# Fitting a nanobody to a bacterial histidine kinase

A tyrosine sits on a loop near the start of the target, a bacterial histidine kinase or possibly one domain of it. Beside that loop lie a largely hydrophobic strand and leucines from a helix, and the binder, a nanobody, meets them mainly through its CDR3 loop.

Target sequence: MLCSDYQLSENDNLVSRSQAKRLTAGLDKFKKVVLDFSSINLIGQGFADEVFRVFQNDHPDIEIIPTNAGEDVMRMIMHVLNRK

Starting nanobody: QVQLVESGGGLVQAGGSLRLSCAASGRTLSIMDMGWFRQAQGKEREFVATIRLVGGRTYYTNSVKGRFTISRDDATNTVYLQMNSLKPEDTAIYYCAASEAFVIGRVTSPDLFAYWGQGTQVTVSS

This is the structural model for those sequences.
Amino acid sequence: MLCSDYQLSENDNLVSRSQAKRLTAGLDKFKKVVLDFSSINLIGQGFADEVFRVFQNDHPDIEIIPTNAGEDVMRMIMHVLNRK
Amino acid sequence: QVQLVESGGGLVQAGGSLRLSCAASGRTLSIMDMGWFRQAQGKEREFVATIRLVGGRTYYTNSVKGRFTISRDDATNTVYLQMNSLKPEDTAIYYCAASEAFVIGRVTSPDLFAYWGQGTQVTVSS
Repeated sequence: MLCSDYQLSENDNLVSRSQAKRLTAGLDKFKKVVLDFSSINLIGQGFADEVFRVFQNDHPDIEIIPTNAGEDVMRMIMHVLNRK
Repeated sequence: QVQLVESGGGLVQAGGSLRLSCAASGRTLSIMDMGWFRQAQGKEREFVATIRLVGGRTYYTNSVKGRFTISRDDATNTVYLQMNSLKPEDTAIYYCAASEAFVIGRVTSPDLFAYWGQGTQVTVSS
């Protein structure tokens, strides 16, 4: 399970859209979701796009907040948010 | 909204024990996490112990591991902090806190918590 302990882990291989969809499953019932990247050095473009652009566009009333994200993770998030 | 009321603080000698209680009332069904933070005179508020209300996962700051235990009574929406082997450096105002955010990660930052109690003083004499 990608987030079995409600915690992101490097072992979860946060790379693909399918892994992002497993993470976001059921999040539509919350108004604010905080993702803690303190143990994560890198994320994949497909993962970031699905969580921070696709899911967010489908649920504009849900706030997705990354926290403790390092420079590489934040750069990928900003990259997918700036795509056209 | 959510109201938090702390109790159980006081003056105790080093090596002693105290048990803090925090009762939550109001719209408590949306609360996802609860915990304890403390603020010593002249310092910033710091994380002590938190508990995920779903699943019961707990987190402790390193200086209290093995001495403090956070627990929850689901029936009464109350969390407790059992503080054993108290030291003078544990002297602080202890605040109960609650969060409605769904956190995928560690629940240790005060920024994650929107509701706070009034605080209860714990003083540990040497």

Every structure and binding outcome here is computed, and none is measured. Numbering runs sequentially along each chain, without an antibody scheme.

At the start, nanobody residues F102 and I104 form backbone hydrogen bonds along the target's K32–D36 stretch, much as neighbouring strands of a sheet do. Each variant is made from the best design so far and compared with it.

## 1. R106→P

The nanobody's R106, in CDR3, makes a backbone hydrogen bond to the target's D36. How would you expect R106→P to affect the bound state?

The model finds it stabilised, and the substitution is kept. P106 packs against D36 in place of the hydrogen bond. Proline's ring restricts the backbone, which may hold the loop in a suitable shape.

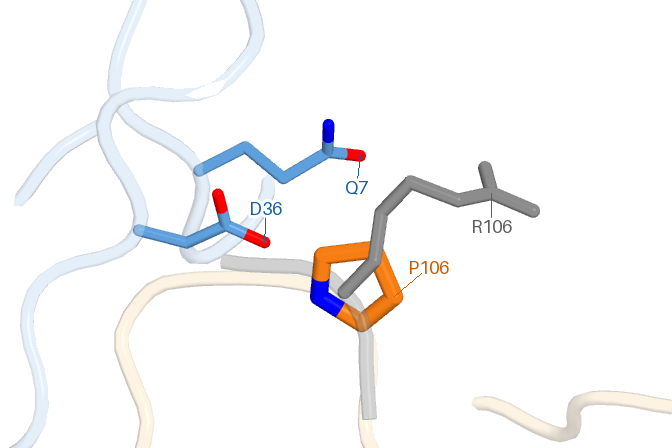
R106→P near target Q7 and D36, with the old side chain gray, the new one orange and target residues blue. Dashes in these pictures mark polar contacts in a single prediction; the description keeps to bonds found in a majority of the models.

## 2. S109→P

Further along CDR3, S109 has no lasting contact with the target. Is any binding penalty predicted from S109→P?

Yes, a large one, and the model cannot place the nanobody with confidence. Proline may distort the loop here, even without touching the target.

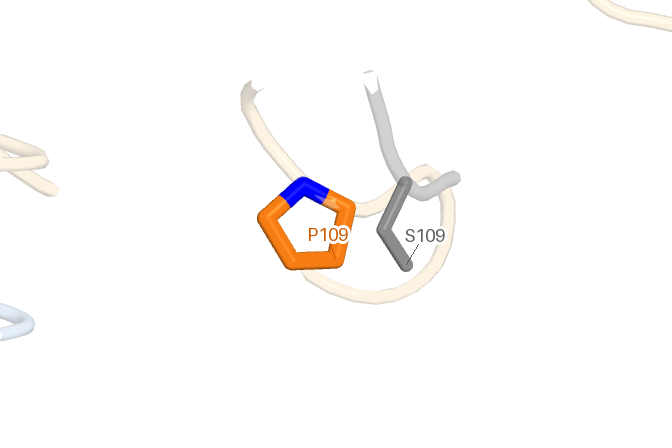
S109→P, with no target residue close enough to draw.

## 3. M32→Q

In CDR1, M32 rests against the target's F30. What does M32→Q do to predicted binding?

It strengthens it, and Q32 is carried forward. Glutamine still lies against F30, so the contacts do not explain the gain. Its similar reach and polar tip may suit a partly exposed spot.

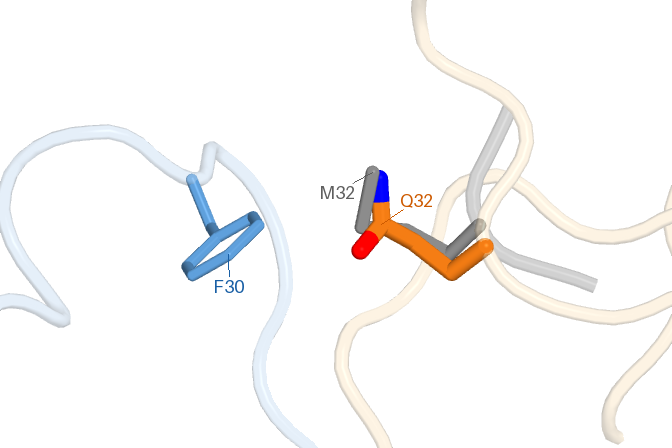
M32→Q beside target F30.

## 4. I104→V

The nanobody's I104 packs against target Q7, L8, L23 and L35, while its backbone bonds to V34 and D36. Does the I104→V variant enhance predicted binding?

No, it is about the same, so I104 stays. Valine loses L23 but keeps the other contacts, suggesting that reaching this helix residue matters little.

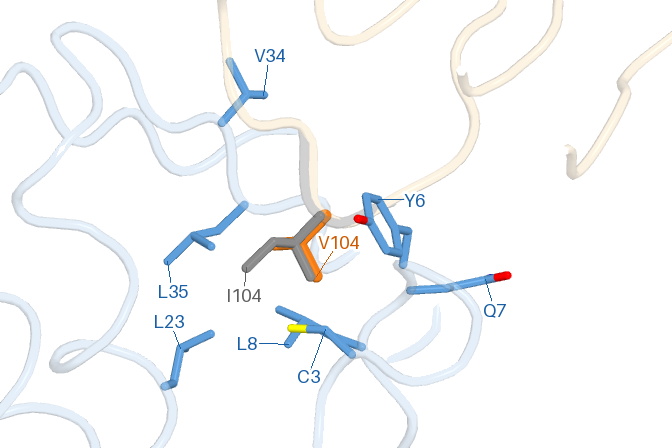
I104→V among target Y6, Q7, L8, L23 and L35.

## 5. V103→I

In CDR3, V103 leans on the target's V34. True or false: with V103→I, the nanobody is predicted to bind less well than the best design so far?

False; it does about as well, and V103 stays. Isoleucine also touches V34, and nanobody R57 gains a salt bridge to target D5, with no net benefit. Either branched side chain seems adequate here.

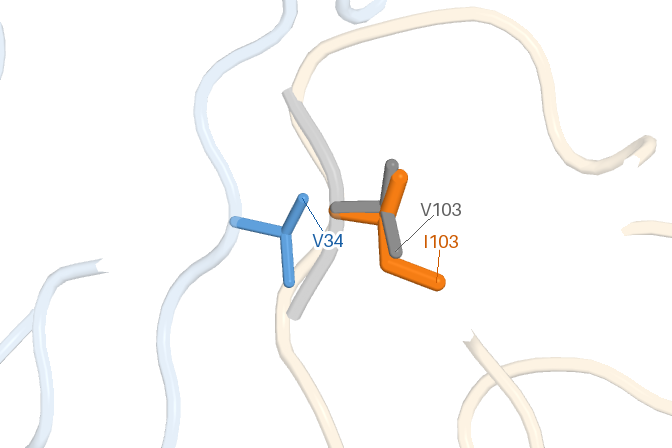
V103→I beside target V34.

## 6. S99→T and F102→L

The nanobody's S99 makes no steady target contact, while F102 packs against target L27 and F30 and bonds to the backbone of K32 and V34. How should S99→T with F102→L affect the bound state?

It is predicted to be more stable, and both substitutions join P106 and Q32. L102 keeps the backbone bonds and packs against Y6 and F30, while T99 stays off the target. Leucine may fit between the aromatic rings better, or threonine may brace the loop; neither can be credited alone.

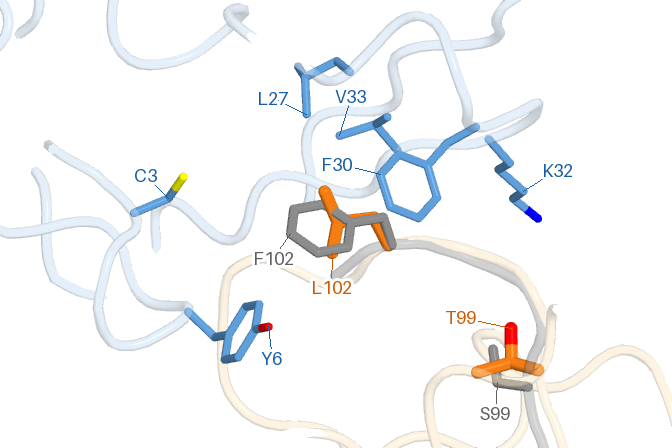
S99→T and F102→L, with target Y6, L27, F30 and K32.

## 7. I104→H and P106→V

The nanobody's I104 now touches target Y6, Q7, L8 and L35, and P106 rests on D36. Would you expect a penalty from I104→H with P106→V?

The model gives a heavy one and finds no reliable binding arrangement. A polar ring may sit badly among the leucines, and valine lacks proline's constraint. Either could be responsible.

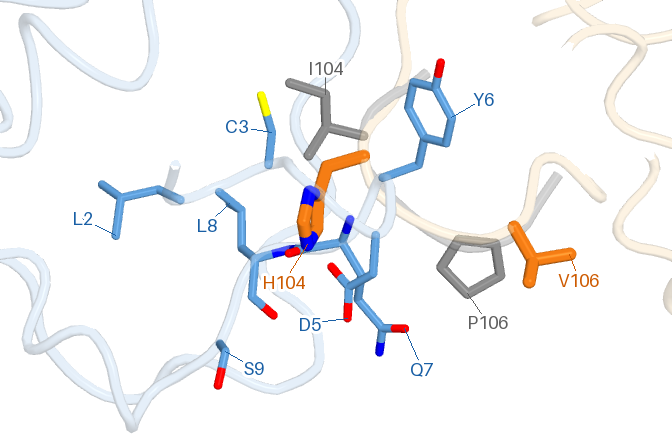
I104→H and P106→V, laid onto the earlier design's pose near target Y6, Q7 and L8.

## 8. A101→S and L102→V

In CDR3, A101 packs against the target's K32, and L102 against Y6 and F30. What do A101→S and L102→V together do to predicted binding?

They weaken it greatly, leaving the nanobody's placement uncertain. Valine may be too short for the aromatic patch, or serine's hydroxyl may lack a partner.

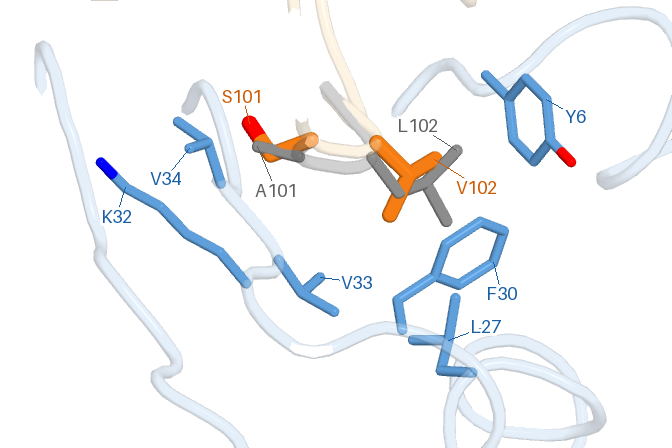
A101→S and L102→V near target Y6, F30, K32 and V34.

## 9. P106→H and L112→I

The nanobody's P106 touches target D36, and L112 touches V34. Does the variant with P106→H and L112→I enhance predicted binding?

No, it reduces it. H106 makes a backbone hydrogen bond to D36 and I112 still meets V34, but nanobody R52, in CDR2, loses its packing against target Y6. This fits the idea that proline helps shape the loop, though I112 could share the blame.

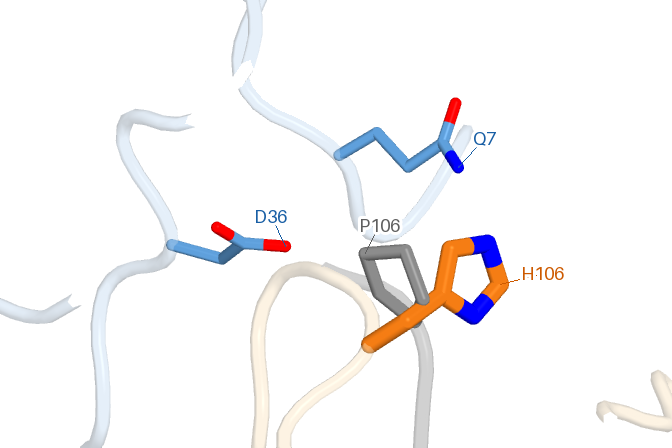
P106→H near target Q7 and D36.

## 10. A101→P and L102→F

The nanobody's A101 lies against target K32, and L102 against Y6 and F30. True or false: A101→P with L102→F lowers predicted binding?

True, and by a wide margin, with no dependable pose. Earlier designs accommodated F102, so suspicion falls on proline, which could bend the backbone just where strand pairing begins.

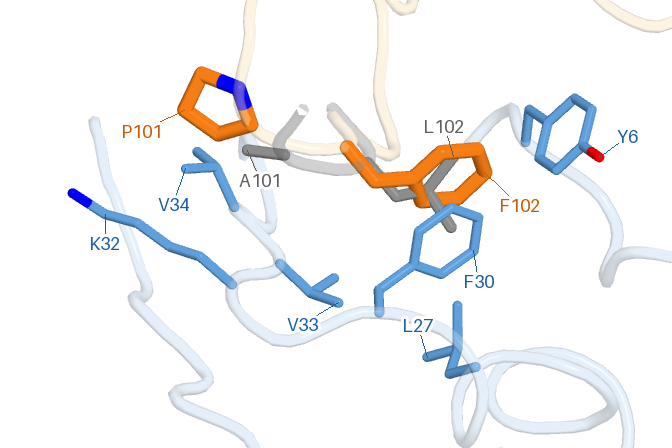
A101→P and L102→F near target Y6, F30, K32 and V34.

## 11. L102→P

Besides its side-chain packing, the nanobody's L102 hydrogen-bonds to the backbone of target K32 and V34. What would you expect of the bound state after L102→P?

It is strongly destabilised in the model, which settles on no convincing complex. Proline has no backbone NH to donate, so it probably breaks the strand pairing.

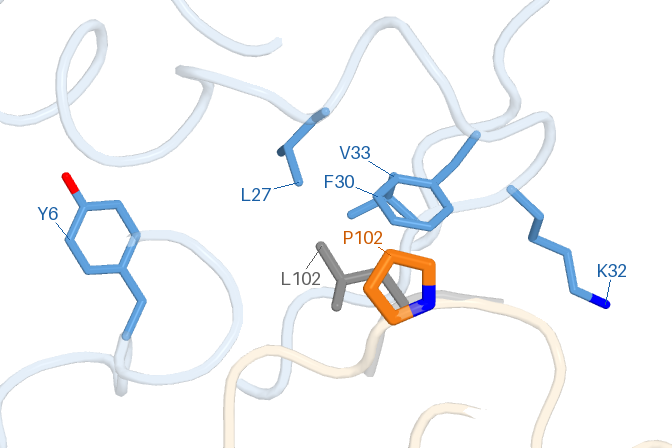
L102→P near target Y6, F30, K32 and V33.

## 12. A101→D and L102→F

Again the nanobody's A101 starts against target K32, and L102 against Y6 and F30. Is a penalty predicted for A101→D with L102→F?

Yes, a severe one, with no trustworthy placement. Aspartate might seem a natural partner for lysine, but a charge in a snug space can cost more than it gains. That remains an inference, since position 102 changes too.

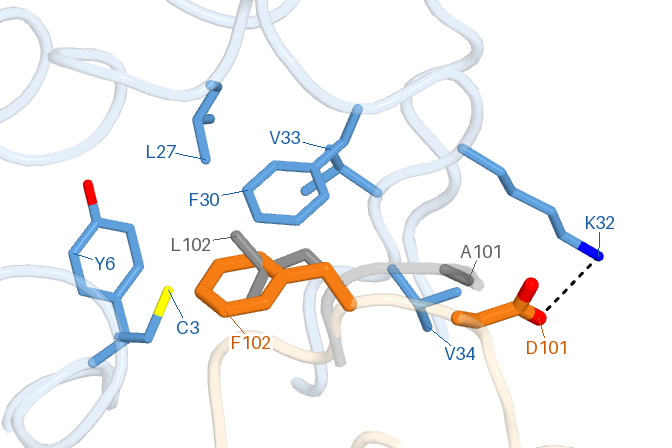
A101→D and L102→F near target Y6, F30, K32 and V34.

## 13. I104→L

The nanobody's I104 nestles among target Y6, Q7, L8 and L35. What does I104→L do to predicted binding?

It weakens it. Leucine keeps Y6, L35 and the backbone bonds but loses Q7 and L8, and nanobody R52 comes away from Y6. Since valine was tolerated, the site seems to prefer branching at the β-carbon, next to the backbone.

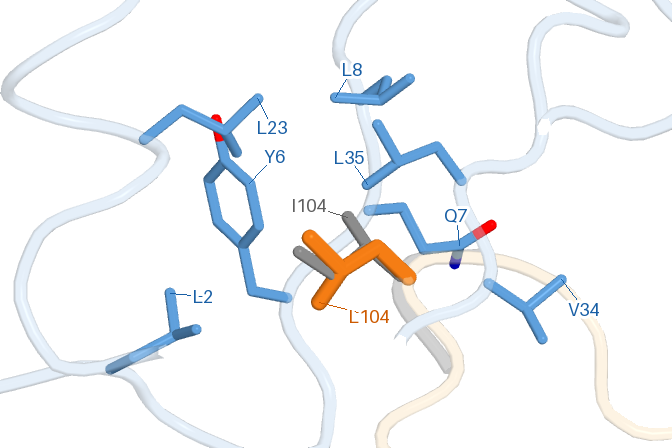
I104→L among target Y6, Q7, L8, L23 and L35.

## 14. G105→E and P106→F

The nanobody's G105 bonds to the backbone of target Y6, and P106 packs against D36. Does G105→E with P106→F enhance predicted binding?

No, it falls sharply, and the model is unsure where the nanobody sits. Both replacements add bulk close to the target, and glutamate brings a negative charge near D36. Their effects cannot be separated.

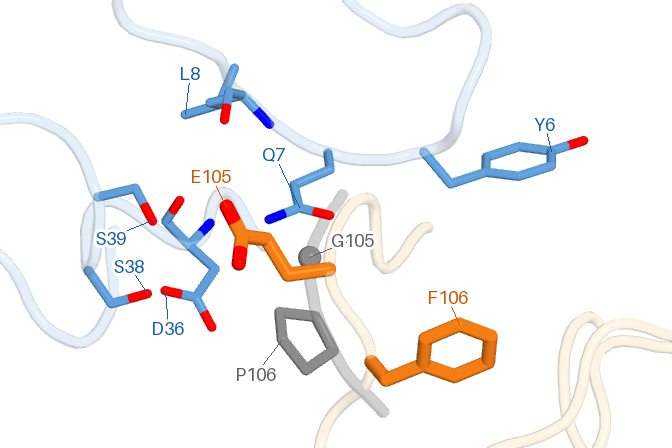
G105→E and P106→F, laid onto the earlier design's pose near target Y6, Q7 and D36.

## 15. A101→L

The nanobody's A101 touches target K32 with just a methyl group. True or false: with A101→L, predicted binding falls below that of the best design so far?

True, far below. L101 still touches K32, nanobody R57 gains packing and a salt bridge with target D5, and L102 reaches V33. However, L102 loses its backbone bond to K32. The extra bulk probably prises the paired strands apart at this end.

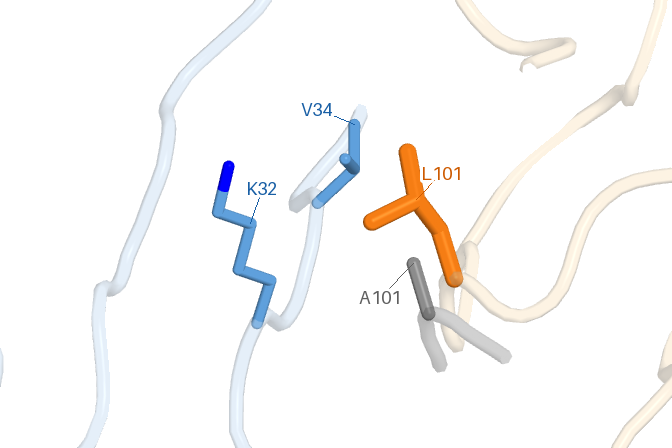
A101→L beside target K32 and V34.

## 16. A101→F and V103→N

The nanobody's A101 meets target K32, while V103 now only grazes Y6 and V34. How should A101→F with V103→N affect the bound state?

The prediction is strong destabilisation, without a credible pose. Crowding at position 101 would match the leucine result, though asparagine also suits a strand less well than valine.

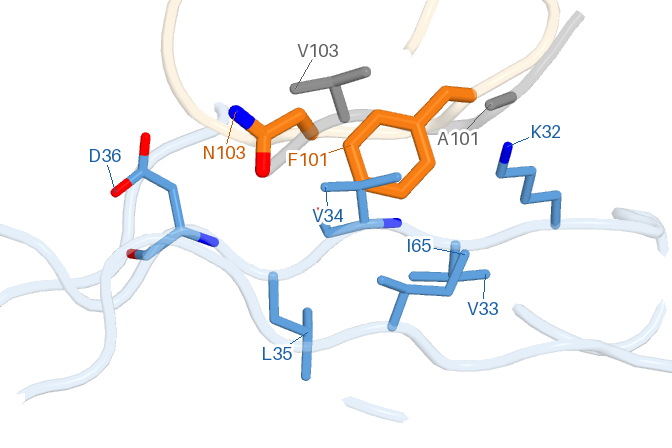
A101→F and V103→N, laid onto the earlier design's pose near target K32, V34 and D36.

## 17. G105→A

The nanobody's G105 contacts target Y6 through a backbone hydrogen bond. Is any penalty predicted from G105→A?

Yes, a large one: a single added methyl group leaves the model unable to seat the nanobody confidently. The position probably needs glycine's tiny size or the backbone angles it allows.

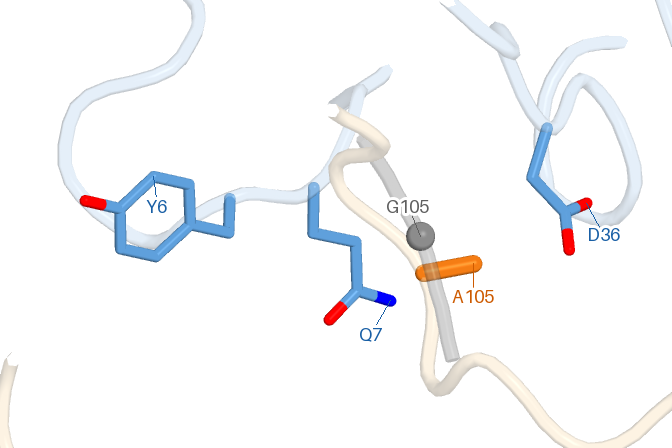
G105→A, laid onto the earlier design's pose near target Y6, Q7 and D36.

## 18. Q32→N

In CDR1, Q32 packs against the target's F30. What does Q32→N do to predicted binding?

It weakens it greatly. The shorter asparagine only brushes F30. Nanobody R57 and Y59 gain hydrogen bonds to target Q7, and L102 gains contact with V33, but these do not compensate. Methionine and glutamine both reach F30, so length seems important.

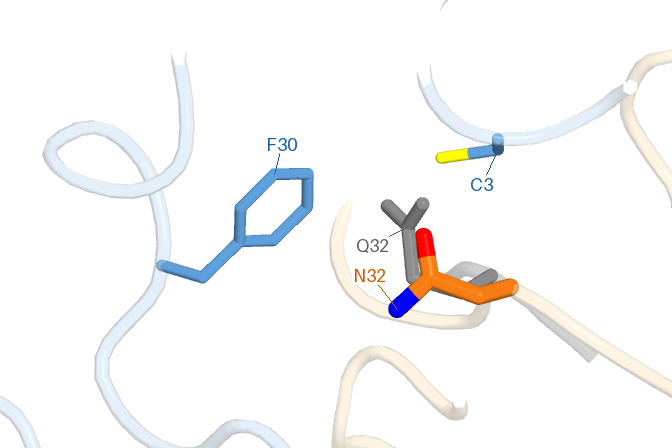
Q32→N near target C3 and F30.

## 19. R57→W

In CDR2, R57 makes only glancing contact with target D5 and Q7. Does the R57→W variant enhance predicted binding?

No, it reduces it greatly, even though W57 packs against Y6. The contacts do not explain so large a drop, though a bulky ring may disturb Y6's other partners.

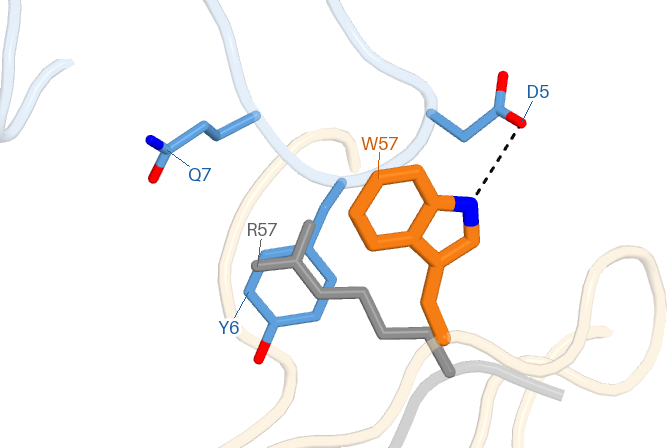
R57→W near target D5, Y6 and Q7.

## What this target wants

The best design overall is variant 6, carrying M32→Q, S99→T, F102→L and R106→P. It is predicted to bind far better than the start, with moderate confidence in the modelled interface.

Final nanobody: QVQLVESGGGLVQAGGSLRLSCAASGRTLSIQDMGWFRQAQGKEREFVATIRLVGGRTYYTNSVKGRFTISRDDATNTVYLQMNSLKPEDTAIYYCAATEALVIGPVTSPDLFAYWGQGTQVTVSS

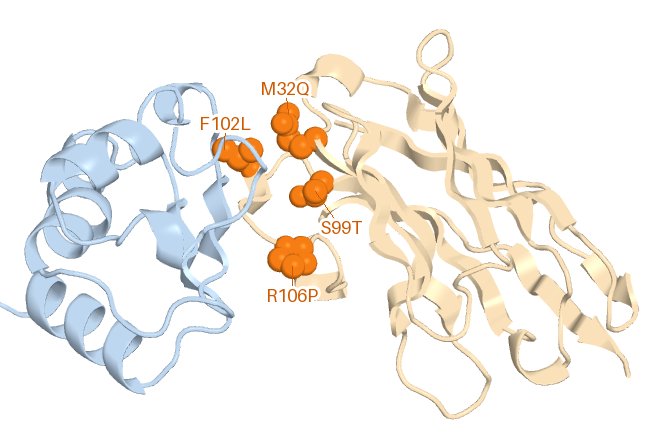
The whole final complex, with the target pale blue, the nanobody pale orange and side chains that differ from the start as orange spheres.

The predictions favor a CDR3 that pairs backbone to backbone with the target: nanobody 102 and 104 with K32, V34 and D36, and 105 with Y6. Along that stretch they favor alanine at 101, leucine at 102 (gained together with T99), valine or isoleucine at 103 and 104, glycine at 105 and proline at 106. Around it, the best design has Q32 reaching target F30, R52 against Y6 and L112 against V34.

The predictions disfavor bulk at 101, even a methyl group at 105, proline at 102 or 109, leucine at 104, a shortened side chain at 32 and tryptophan at 57. In these models, new contacts at the rim do not make up for a poorer fit along the paired strand or against F30.